Antibody Fv design against a PLAT domain-containing protein

This site on a PLAT domain-containing protein mixes hydrophobic and polar side chains on beta strands, bordered by loops rich in aspartate and glycine. A binder has to cover the nonpolar surface while replacing the hydrogen bonds that buried polar groups would otherwise make with water.

Target sequence: MASEVLKLATFRGDAASVQALLTVSAGHTYTVLSVTICETAGNAETFNLLIDDGGGGSDTYIYHTQALAAKATFEHTSKFVMEASDHLSIITASTSDIDVCVSYLDQTL

Starting Fv: VH: QVQLVQSGAEVKKPGASVKVSCKASGYTSTNLQINWMRQAPGQGLEWMGWILEAFGTPKYADKFQGRVTFTLDTSISTAYMELSRLRSDDTAVYYCARNKYYLGPVIAYWGQGTLVTVSS VL: DVVMTQSPLSLPVTLGQPASISCRSSQSLDKGDGNIYLHWYLQKPGQSPQLLIYKVSNRASGVPDRFSGSGSGTDFTLKISRVEAEDVGVYYCMQATQLPYTFGQGTKLEIK

Predicted starting complex, target first:
Amino acid sequence: MASEVLKLATFRGDAASVQALLTVSAGHTYTVLSVTICETAGNAETFNLLIDDGGGGSDTYIYHTQALAAKATFEHTSKFVMEASDHLSIITASTSDIDVCVSYLDQTL
Amino acid sequence: QVQLVQSGAEVKKPGASVKVSCKASGYTSTNLQINWMRQAPGQGLEWMGWILEAFGTPKYADKFQGRVTFTLDTSISTAYMELSRLRSDDTAVYYCARNKYYLGPVIAYWGQGTLVTVSS
Amino acid sequence: DVVMTQSPLSLPVTLGQPASISCRSSQSLDKGDGNIYLHWYLQKPGQSPQLLIYKVSNRASGVPDRFSGSGSGTDFTLKISRVEAEDVGVYYCMQATQLPYTFGQGTKLEIK
């Protein structure tokens, strides 16, 4: 019962609290193809982008304290794999609004 | 299990300062928002602000700007709230609370509260 | 600041009967992203507040299914299908859609 589906996850708003952008379903493997993060309020922002496995382990930062200029878009284009129960999460240093798009491949093995 | 344990009750005179501690245990991430609320006797709840653990950056409600300071000591998983130039109307139970991880600003885990009494 | 207004402020209820608490915000809590950070808390006598319902309608872990939340825009409701003795306390709605975060005045539920 293998399947592969291209998908898009989106988020709009502030992320001054940790937001899950993507959570891998049981029995699935996601390959993240790109992440775009756009500041939309006109204020400079700072963000962390991270993965954790949903357990008692520590967070793994893809970006730590990454600057995002007012009304600019930040792009992550290197692919990475996420396994069941992994979370891709974002947190911002302030309440500036951001739009996030995550393009990914959802595989059921 | 997430637990937040606060320091004990305090009695202060007007004009003094108070520093309340909030020790967190049972959490596994450093990207948490630590919120502070207060509740005057027989009254409702009032949000005082937060500190973002990941950035160490405080945000204060305008009412408290200039009188309150939030800090963190991440080495002992402890947040602090210091309120200065105390007045009798600052008498309240002070709470720390943290968000439920992954769900944005969903404030889920509360400390037991710290009574601060300000009297002449 | 978003003002949160609860009604009623006092709610005497007979055991086993339903109860309903209204919460109205002074402006819409919908940011257009489908997330509405409207939460409900219960503060039992002598205790800290505890989360009951988050984001309008989601029950927190361990909260019985007799509690439900609904609403949109500016009007939100907490319902208890059958009130039990352990439900006594003060209920607060809270918005965390925008700063400063604000609470309703509280609704004291009592068994009559």
């Amino acid at each position: 019962m293998a399947s592969e589906v291209l998908k898009l996850a989106t988020f709009r708003g502030d992320a001054a609290s940790v937001q899950a952008l993507l959570t891998v379903s049981a029995g699935h493997t996601y390959t993240v193809l790109s992440v775009t993060i756009c500041e939309t309020a006109g204020n400079a922002e700072t963000f962390n982008l991270l993965i954790d496995d949903g357990g008692g382990g520590s967070d793994t930062y893809i970006y730590h304290t990454q600057a995002l200029a007012a009304k600019a878009t930040f792009e992550h284009t290197s692919k990475f794999v996420m396994e069941a129960s992994d979370h891709l999460s974002i947190i911002t240093a302030s309440t500036s609004d951001i739009d996030v798009c995550v393009s990914y491949l959802d595989q059921t093995l | 299990q997430v637990q937040l344990v606060q320091s004990g009750a305090e009695v202060k005179k007007p004009g003094a300062s108070v520093k309340v501690s909030c020790k967190a245990s049972g959490y596994t991430s450093t990207n948490l928002q630590i919120n502070w609320m207060r509740q005057a006797p027989g009254q409702g709840l009032e949000w005082m602000g937060w500190i973002l653990e990941a950035f160490g950056t405080p945000k204060y409600a305008d009412k408290f700007q200039g009188r309150v300071t939030f800090t963190l000591d991440t080495s002992i998983s402890t947040a602090y709230m210091e309120l200065s130039r105390l007045r009798s109307d600052d008498t309240a139970v002070y709470y720390c609370a943290r968000n439920k991880y992954y769900l944005g600003p969903v404030i889920a885990y509360w400390g037991q509260g710290t009574l601060v009494t300000v009297s002449s | 600041d978003v003002v949160m207004t609860q009604s009623p402020l006092s709610l005497p209820v007979t055991l086993g009967q339903p109860a309903s608490i209204s919460c109205r915000s002074s402006q819409s809590l919908d940011k257009g992203d489908g997330n509405i950070y409207l939460h409900w808390y219960l503060q039992k006598p002598g205790q800290s507040p505890q989360l009951l319902i988050y984001k309008v309608s989601n029950r927190a872990s361990g909260v019985p299914d007799r509690f439900s939340g609904s609403g949109s825009g500016t009007d939100f409701t907490l319902k208890i299908s059958r009130v039990e003795a352990e439900d006594v306390g003060v209920y607060y709605c809270m918005q965390a859609t925008q700063l400063p975060y604000t609470f309703g005045q509280g609704t004291k539920l009592e068994i009559k």

Numbering runs sequentially along each chain and follows no antibody scheme. Every structure and effect described here comes from computational prediction, not measurement.

The first mutant is heavy-chain p.Ser29Asp, at a CDR-H1 serine that hydrogen-bonds to target Asp59. It is predicted to match the starting design, which remains the running best. The new carboxylate lies near the like charges of target Asp52 and Asp59, so this position seems to tolerate both a lost bond and some repulsion.

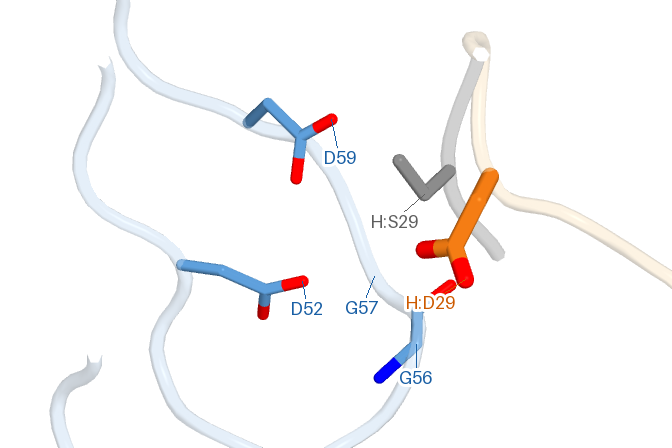
Heavy-chain p.Ser29Asp near target Asp52 and Asp59, with the old side chain gray, the new one orange and target residues blue. In every panel, a dashed line is a polar contact in that particular model; the text follows the consensus of the predictions, so the two can differ.

Heavy-chain p.Ser29Ile and p.Asn31Gln change that serine and a nearby asparagine, which hydrogen-bonds to target Asn48, Asp59 and Tyr61 and rests against Leu50, Tyr61 and Ile91. This mutant is modelled to be as good a binder as the running best and is not kept. The isoleucine makes no lasting contact, while the glutamine still touches target Leu50 and bonds to Tyr61. An amide that reaches this tyrosine may be enough.

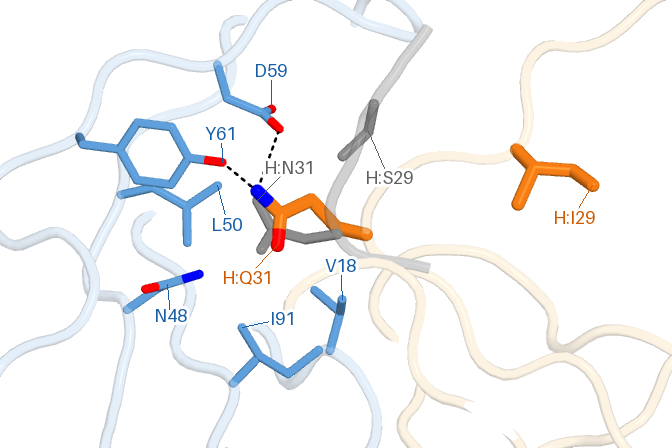
Heavy-chain p.Ser29Ile and p.Asn31Gln with target Asn48, Leu50, Asp59 and Tyr61.

Heavy-chain p.Asn31Thr replaces the same asparagine, alongside heavy-chain p.Asn99His at a CDR-H3 residue that grazes target Val18. Introducing the pair lowers predicted affinity. The threonine contacts target Val18 and Ile91, and the histidine lies against target Ser17. Loss of the hydrogen bonds from heavy-chain Asn31 is a plausible cause, though the histidine may contribute.

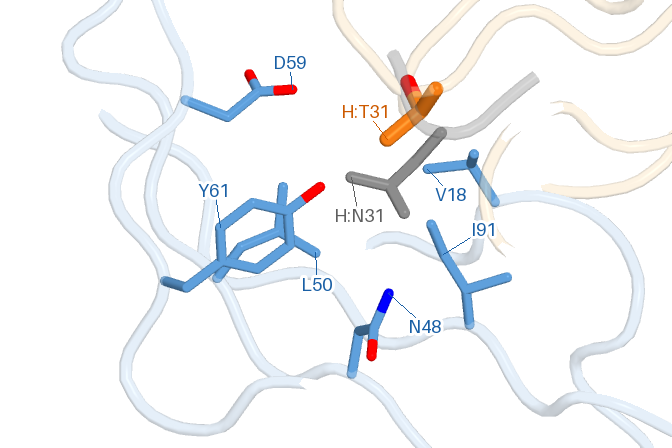
Heavy-chain p.Asn31Thr with target Val18, Asn48, Tyr61 and Ile91.

Heavy-chain p.Leu103Ala shortens a CDR-H3 residue that has no stable target contact. The predicted effect on binding is positive, and this mutant becomes the running best. The alanine only brushes target Val18 and Gln19, but its neighbors gain hydrogen bonds: heavy-chain Tyr102 pairs backbone to backbone with target Val18, while heavy-chain Asn99 and the Gly104 backbone reach target Ser17. Heavy-chain Tyr101 loses its bond to target Asp52. Removing bulk probably lets the loop settle along the target strand.

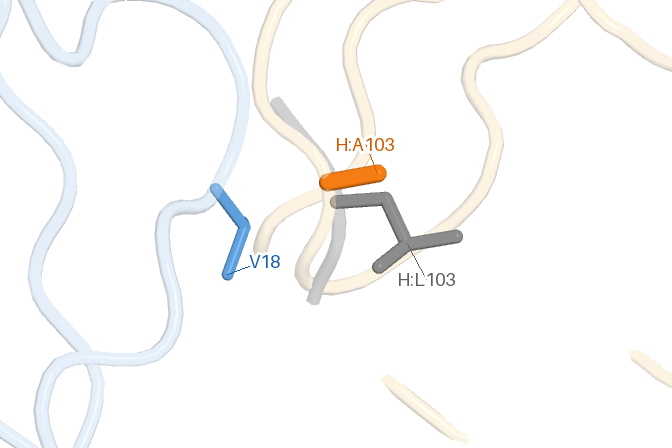
Heavy-chain p.Leu103Ala beside target Val18.

Heavy-chain p.Pro58Lys in CDR-H2 and light-chain p.Ala60Asp in CDR-L2 alter residues with no persistent hold on the target. With both in place, the binder is expected to match the running best, and neither is retained. The new side chains also stay off the interface, and gains and losses elsewhere apparently cancel.

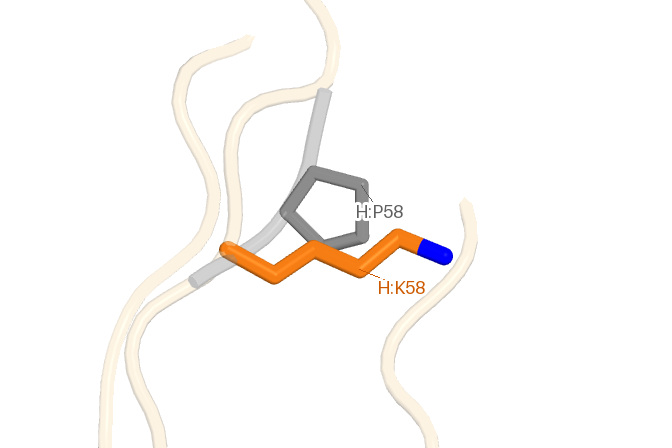
Heavy-chain p.Pro58Lys, with no target residue near enough to draw.

Heavy-chain p.Asn99Tyr and p.Tyr102Asn come next. The asparagine bonds to target Ser17; the tyrosine pairs with the backbone of target Val18 and Ala20, bonds to Asp52 and leans on His87. When these mutations enter the running best, predicted binding is greatly weakened. No reliable bound arrangement emerges, so crowding at the first position and lost aromatic packing at the second are only conjectures.

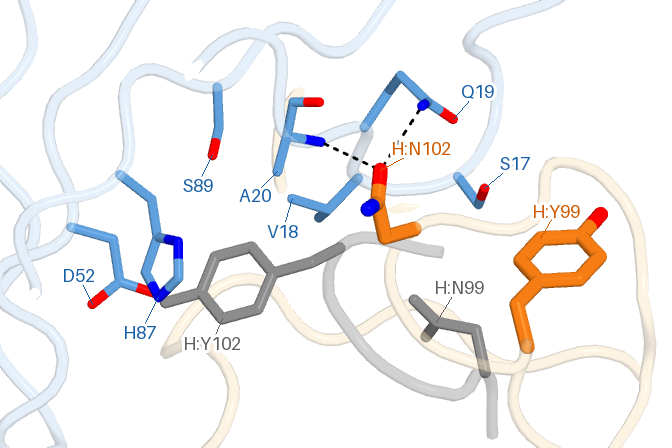
Heavy-chain p.Asn99Tyr and p.Tyr102Asn with target Ser17, Val18, Asp52 and His87.

Heavy-chain p.Asn99Asp changes the same partner of target Ser17, and light-chain p.Asp33Asn changes a CDR-L1 residue lying against target Arg12. This binder is predicted to outperform the running best, and both mutations carry forward. The new aspartate keeps the serine hydrogen bond, while the new asparagine adds one to the arginine's backbone. An amide can donate a hydrogen bond where a carboxylate cannot, which may explain the gain, but neither mutation is tested alone.

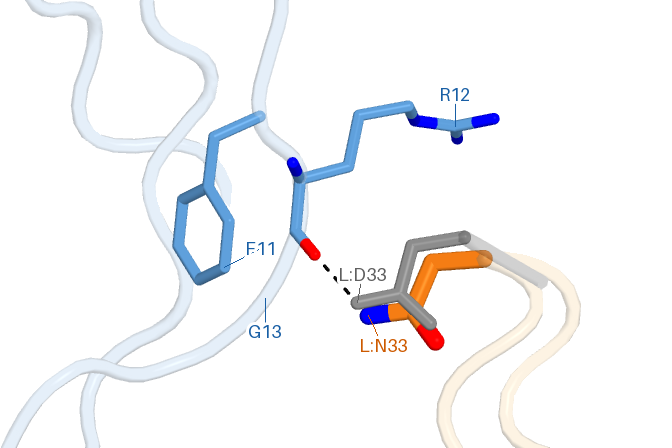
Light-chain p.Asp33Asn with target Phe11, Arg12 and Gly13.

Heavy-chain p.Phe55Arg replaces a CDR-H2 ring that covers target Thr46, Phe47, Asn48, Ile91, Thr92 and Ala93. The mutant is computed to be a far worse binder than the running best. It cannot be placed on the target with confidence. A flexible, charged side chain is presumably a poor substitute for a flat ring on this uncharged patch.

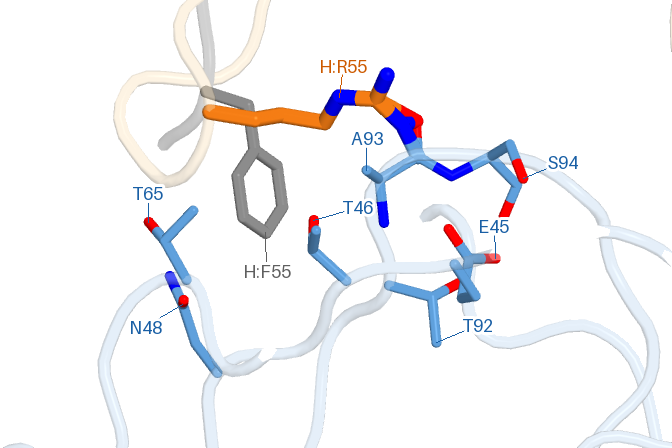
Heavy-chain p.Phe55Arg with target Thr46, Asn48, Thr92 and Ala93.

Heavy-chain p.Tyr101His and p.Gly104Ile replace a tyrosine that touches target Val18 and a glycine whose backbone bonds to target Ser17 and Val18. Introducing them sharply lowers predicted affinity. The binding geometry becomes uncertain. A branched side chain may not fit where glycine approaches the strand, although the histidine could also be responsible.

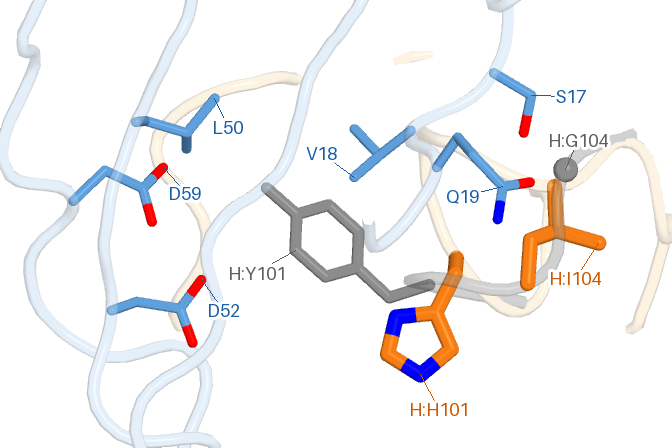
Heavy-chain p.Tyr101His and p.Gly104Ile laid onto the earlier design's pose, with target Ser17, Val18 and Asp52.

Heavy-chain p.Gly104Pro changes that strand-bound glycine alone. The computed outlook for binding is strongly negative. Proline rests on target Val18 without the glycine's backbone bonds, and heavy-chain Asn31 loses its bond to target Asn48. Proline has no backbone NH and restricts the loop's shape, so it likely disrupts the strand pairing.

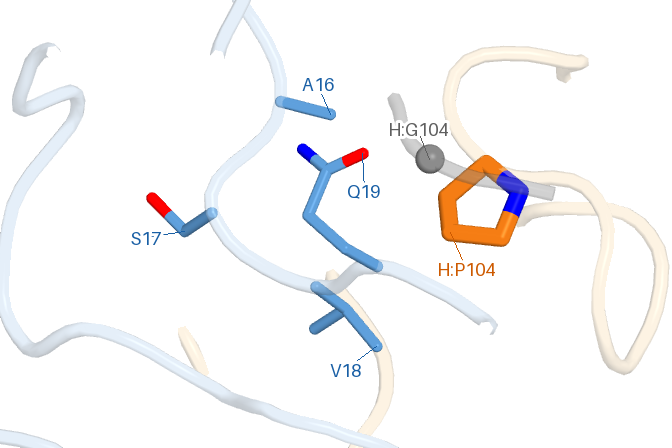
Heavy-chain p.Gly104Pro with target Ala16, Ser17, Val18 and Gln19.

Heavy-chain p.Tyr102Ala and p.Gly104Ala alter the tyrosine and glycine that both pair with the backbone of target Val18. With these in place, the binder is predicted to fall far short of the running best. The first alanine contacts target Asp52 and bonds to it through its backbone, while the second only skims target Val18. Neither pairs with the strand. Alanine retains a backbone NH, so the missing ring, the added methyl or both probably displace the loop.

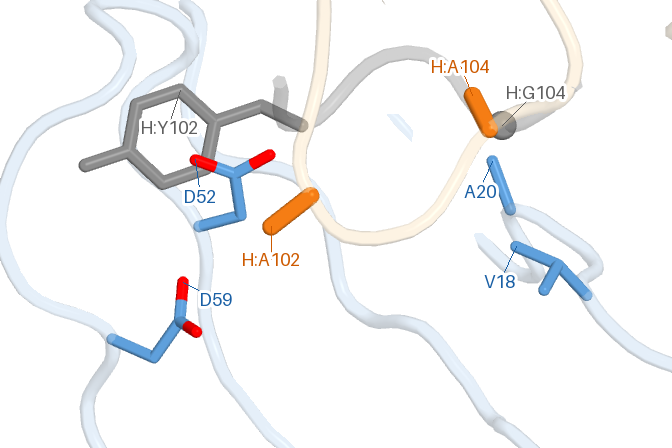
Heavy-chain p.Tyr102Ala and p.Gly104Ala with target Val18, Ala20 and Asp52, the old binder laid onto the new pose.

Heavy-chain p.Leu52Trp enlarges a CDR-H2 residue touching target Ala16 and Ala93, and heavy-chain p.Asp99Ser replaces the aspartate bonded to target Ser17. When both are introduced, modelled binding is much weaker. The tryptophan lies against target Ala16, Ser17 and Ile91, and the new serine has no steady partner. Heavy-chain Asn31, Phe55 and Tyr102 all give up contacts, suggesting that added bulk or the missing hydrogen bond shifts the wider interface.

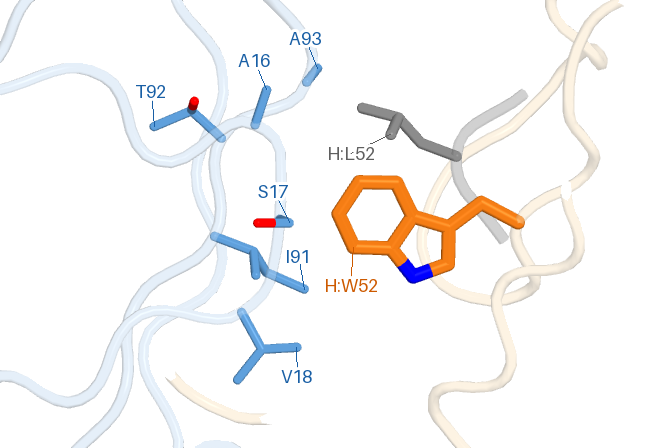
Heavy-chain p.Leu52Trp with target Ala16, Ser17, Ile91 and Ala93.

Heavy-chain p.Ala103Tyr and p.Pro105Tyr replace an alanine now paired with the backbone of target Val18 and a proline resting on target Ser17. This binder is predicted to underperform the running best by a wide margin. Heavy-chain Tyr103 makes no stable contact, though heavy-chain Tyr105 reaches target Ala16 and Val18, and CDR-H1 loses hydrogen bonds. As with the original leucine, bulk at heavy-chain position 103 may hold the loop away, but the proline substitution could matter too.

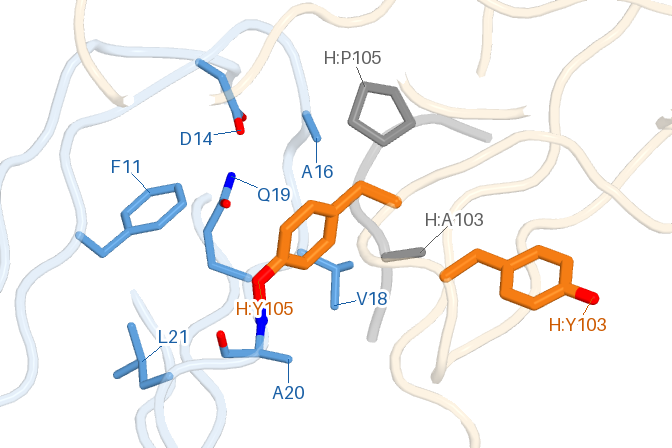
Heavy-chain p.Ala103Tyr and p.Pro105Tyr with target Ala16, Val18 and Gln19.

Heavy-chain p.Thr57Ser and p.Tyr101Phe trim a threonine in faint contact with target Ala93 and the tyrosine on target Val18. The mutant is expected to be a worse binder than the running best. The serine keeps the faint contact, while the phenylalanine sits against target Gly56. The lost hydroxyl may help position the ring, but the contacts do not clearly explain the decline.

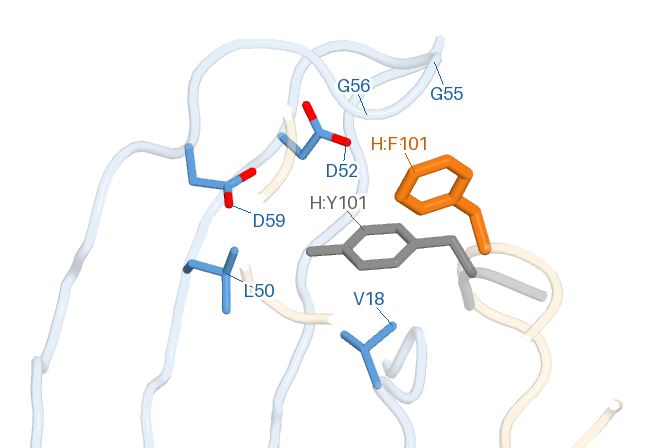
Heavy-chain p.Tyr101Phe with target Val18, Asp52, Gly56 and Asp59.

Heavy-chain p.Thr28Ser and p.Asn31Met change a threonine that grazes target Gly56 and Gly57 and the asparagine bonded to target Asn48, Asp59 and Tyr61. Introducing them greatly lowers predicted affinity. The serine bonds to the target backbone from Gly55 to Gly57, and the methionine contacts target Val18 and Leu50, but CDR-H3 loses part of its strand pairing. The new contacts seemingly cannot make up for the amide's hydrogen bonds.

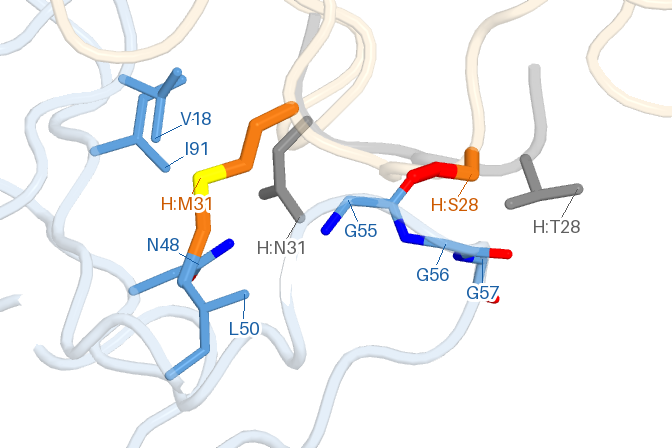
Heavy-chain p.Thr28Ser and p.Asn31Met with target Val18, Asn48, Leu50 and Gly56.

Heavy-chain p.Leu32Ala changes a CDR-H1 residue with no lasting target contact, and light-chain p.Asn33Pro replaces the asparagine bonded to the backbone of target Arg12. The predicted outlook for binding is positive, and this mutant becomes the running best. The proline stays against the arginine, while light-chain Asn35 takes over the backbone bond and touches target Phe11. Proline may preorganize CDR-L1, or alanine may ease packing within the heavy chain; their shares cannot be separated.

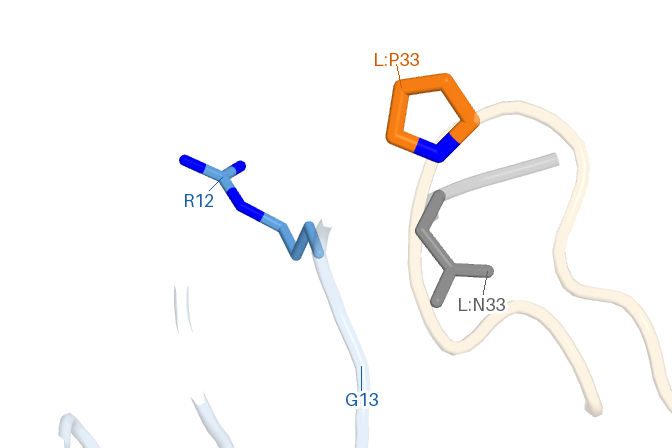
Light-chain p.Asn33Pro with target Arg12 and Gly13.

The best design overall carries heavy-chain p.Leu32Ala, p.Asn99Asp and p.Leu103Ala with light-chain p.Asp33Pro. It is predicted to bind far better than the start, and its interface is modelled with confidence.

Final Fv: VH: QVQLVQSGAEVKKPGASVKVSCKASGYTSTNAQINWMRQAPGQGLEWMGWILEAFGTPKYADKFQGRVTFTLDTSISTAYMELSRLRSDDTAVYYCARDKYYAGPVIAYWGQGTLVTVSS VL: DVVMTQSPLSLPVTLGQPASISCRSSQSLDKGPGNIYLHWYLQKPGQSPQLLIYKVSNRASGVPDRFSGSGSGTDFTLKISRVEAEDVGVYYCMQATQLPYTFGQGTKLEIK

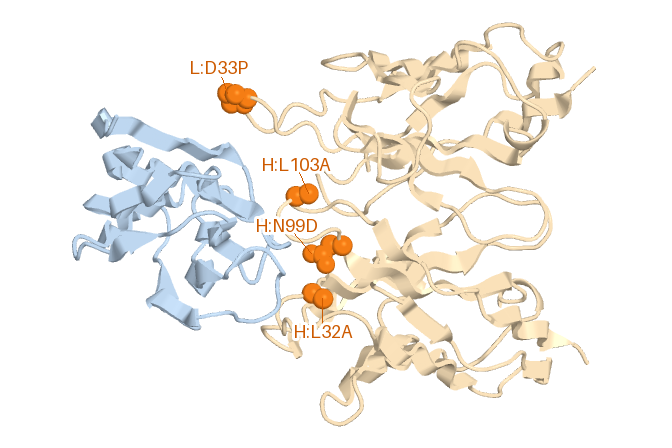
The whole final complex, with the target pale blue, the binder pale orange and side chains that differ from the start as orange spheres.

The predictions favor a CDR-H3 that lies backbone to backbone with target Val18 and Ala20. On the heavy chain, that means tyrosine at 102, a small residue at 103 and glycine at 104, with Tyr101 and Pro105 retained and aspartate or asparagine at 99 bonding to target Ser17. They also favor the heavy-chain Phe55 ring over target Ile91 to Ala93, a moderately sized hydrophobic residue at heavy-chain position 52, and an amide at heavy-chain position 31 to reach target Tyr61. In the favored CDR-L1, light-chain Pro33 and Asn35 meet target Arg12, while light-chain Lys31, never varied, forms salt bridges with target Asp14 and Asp97.

Many of these preferences rest on paired mutations. The clearest things to avoid, each isolated by a single heavy-chain mutation, are the bulk of leucine at 103, proline at 104 and arginine at 55.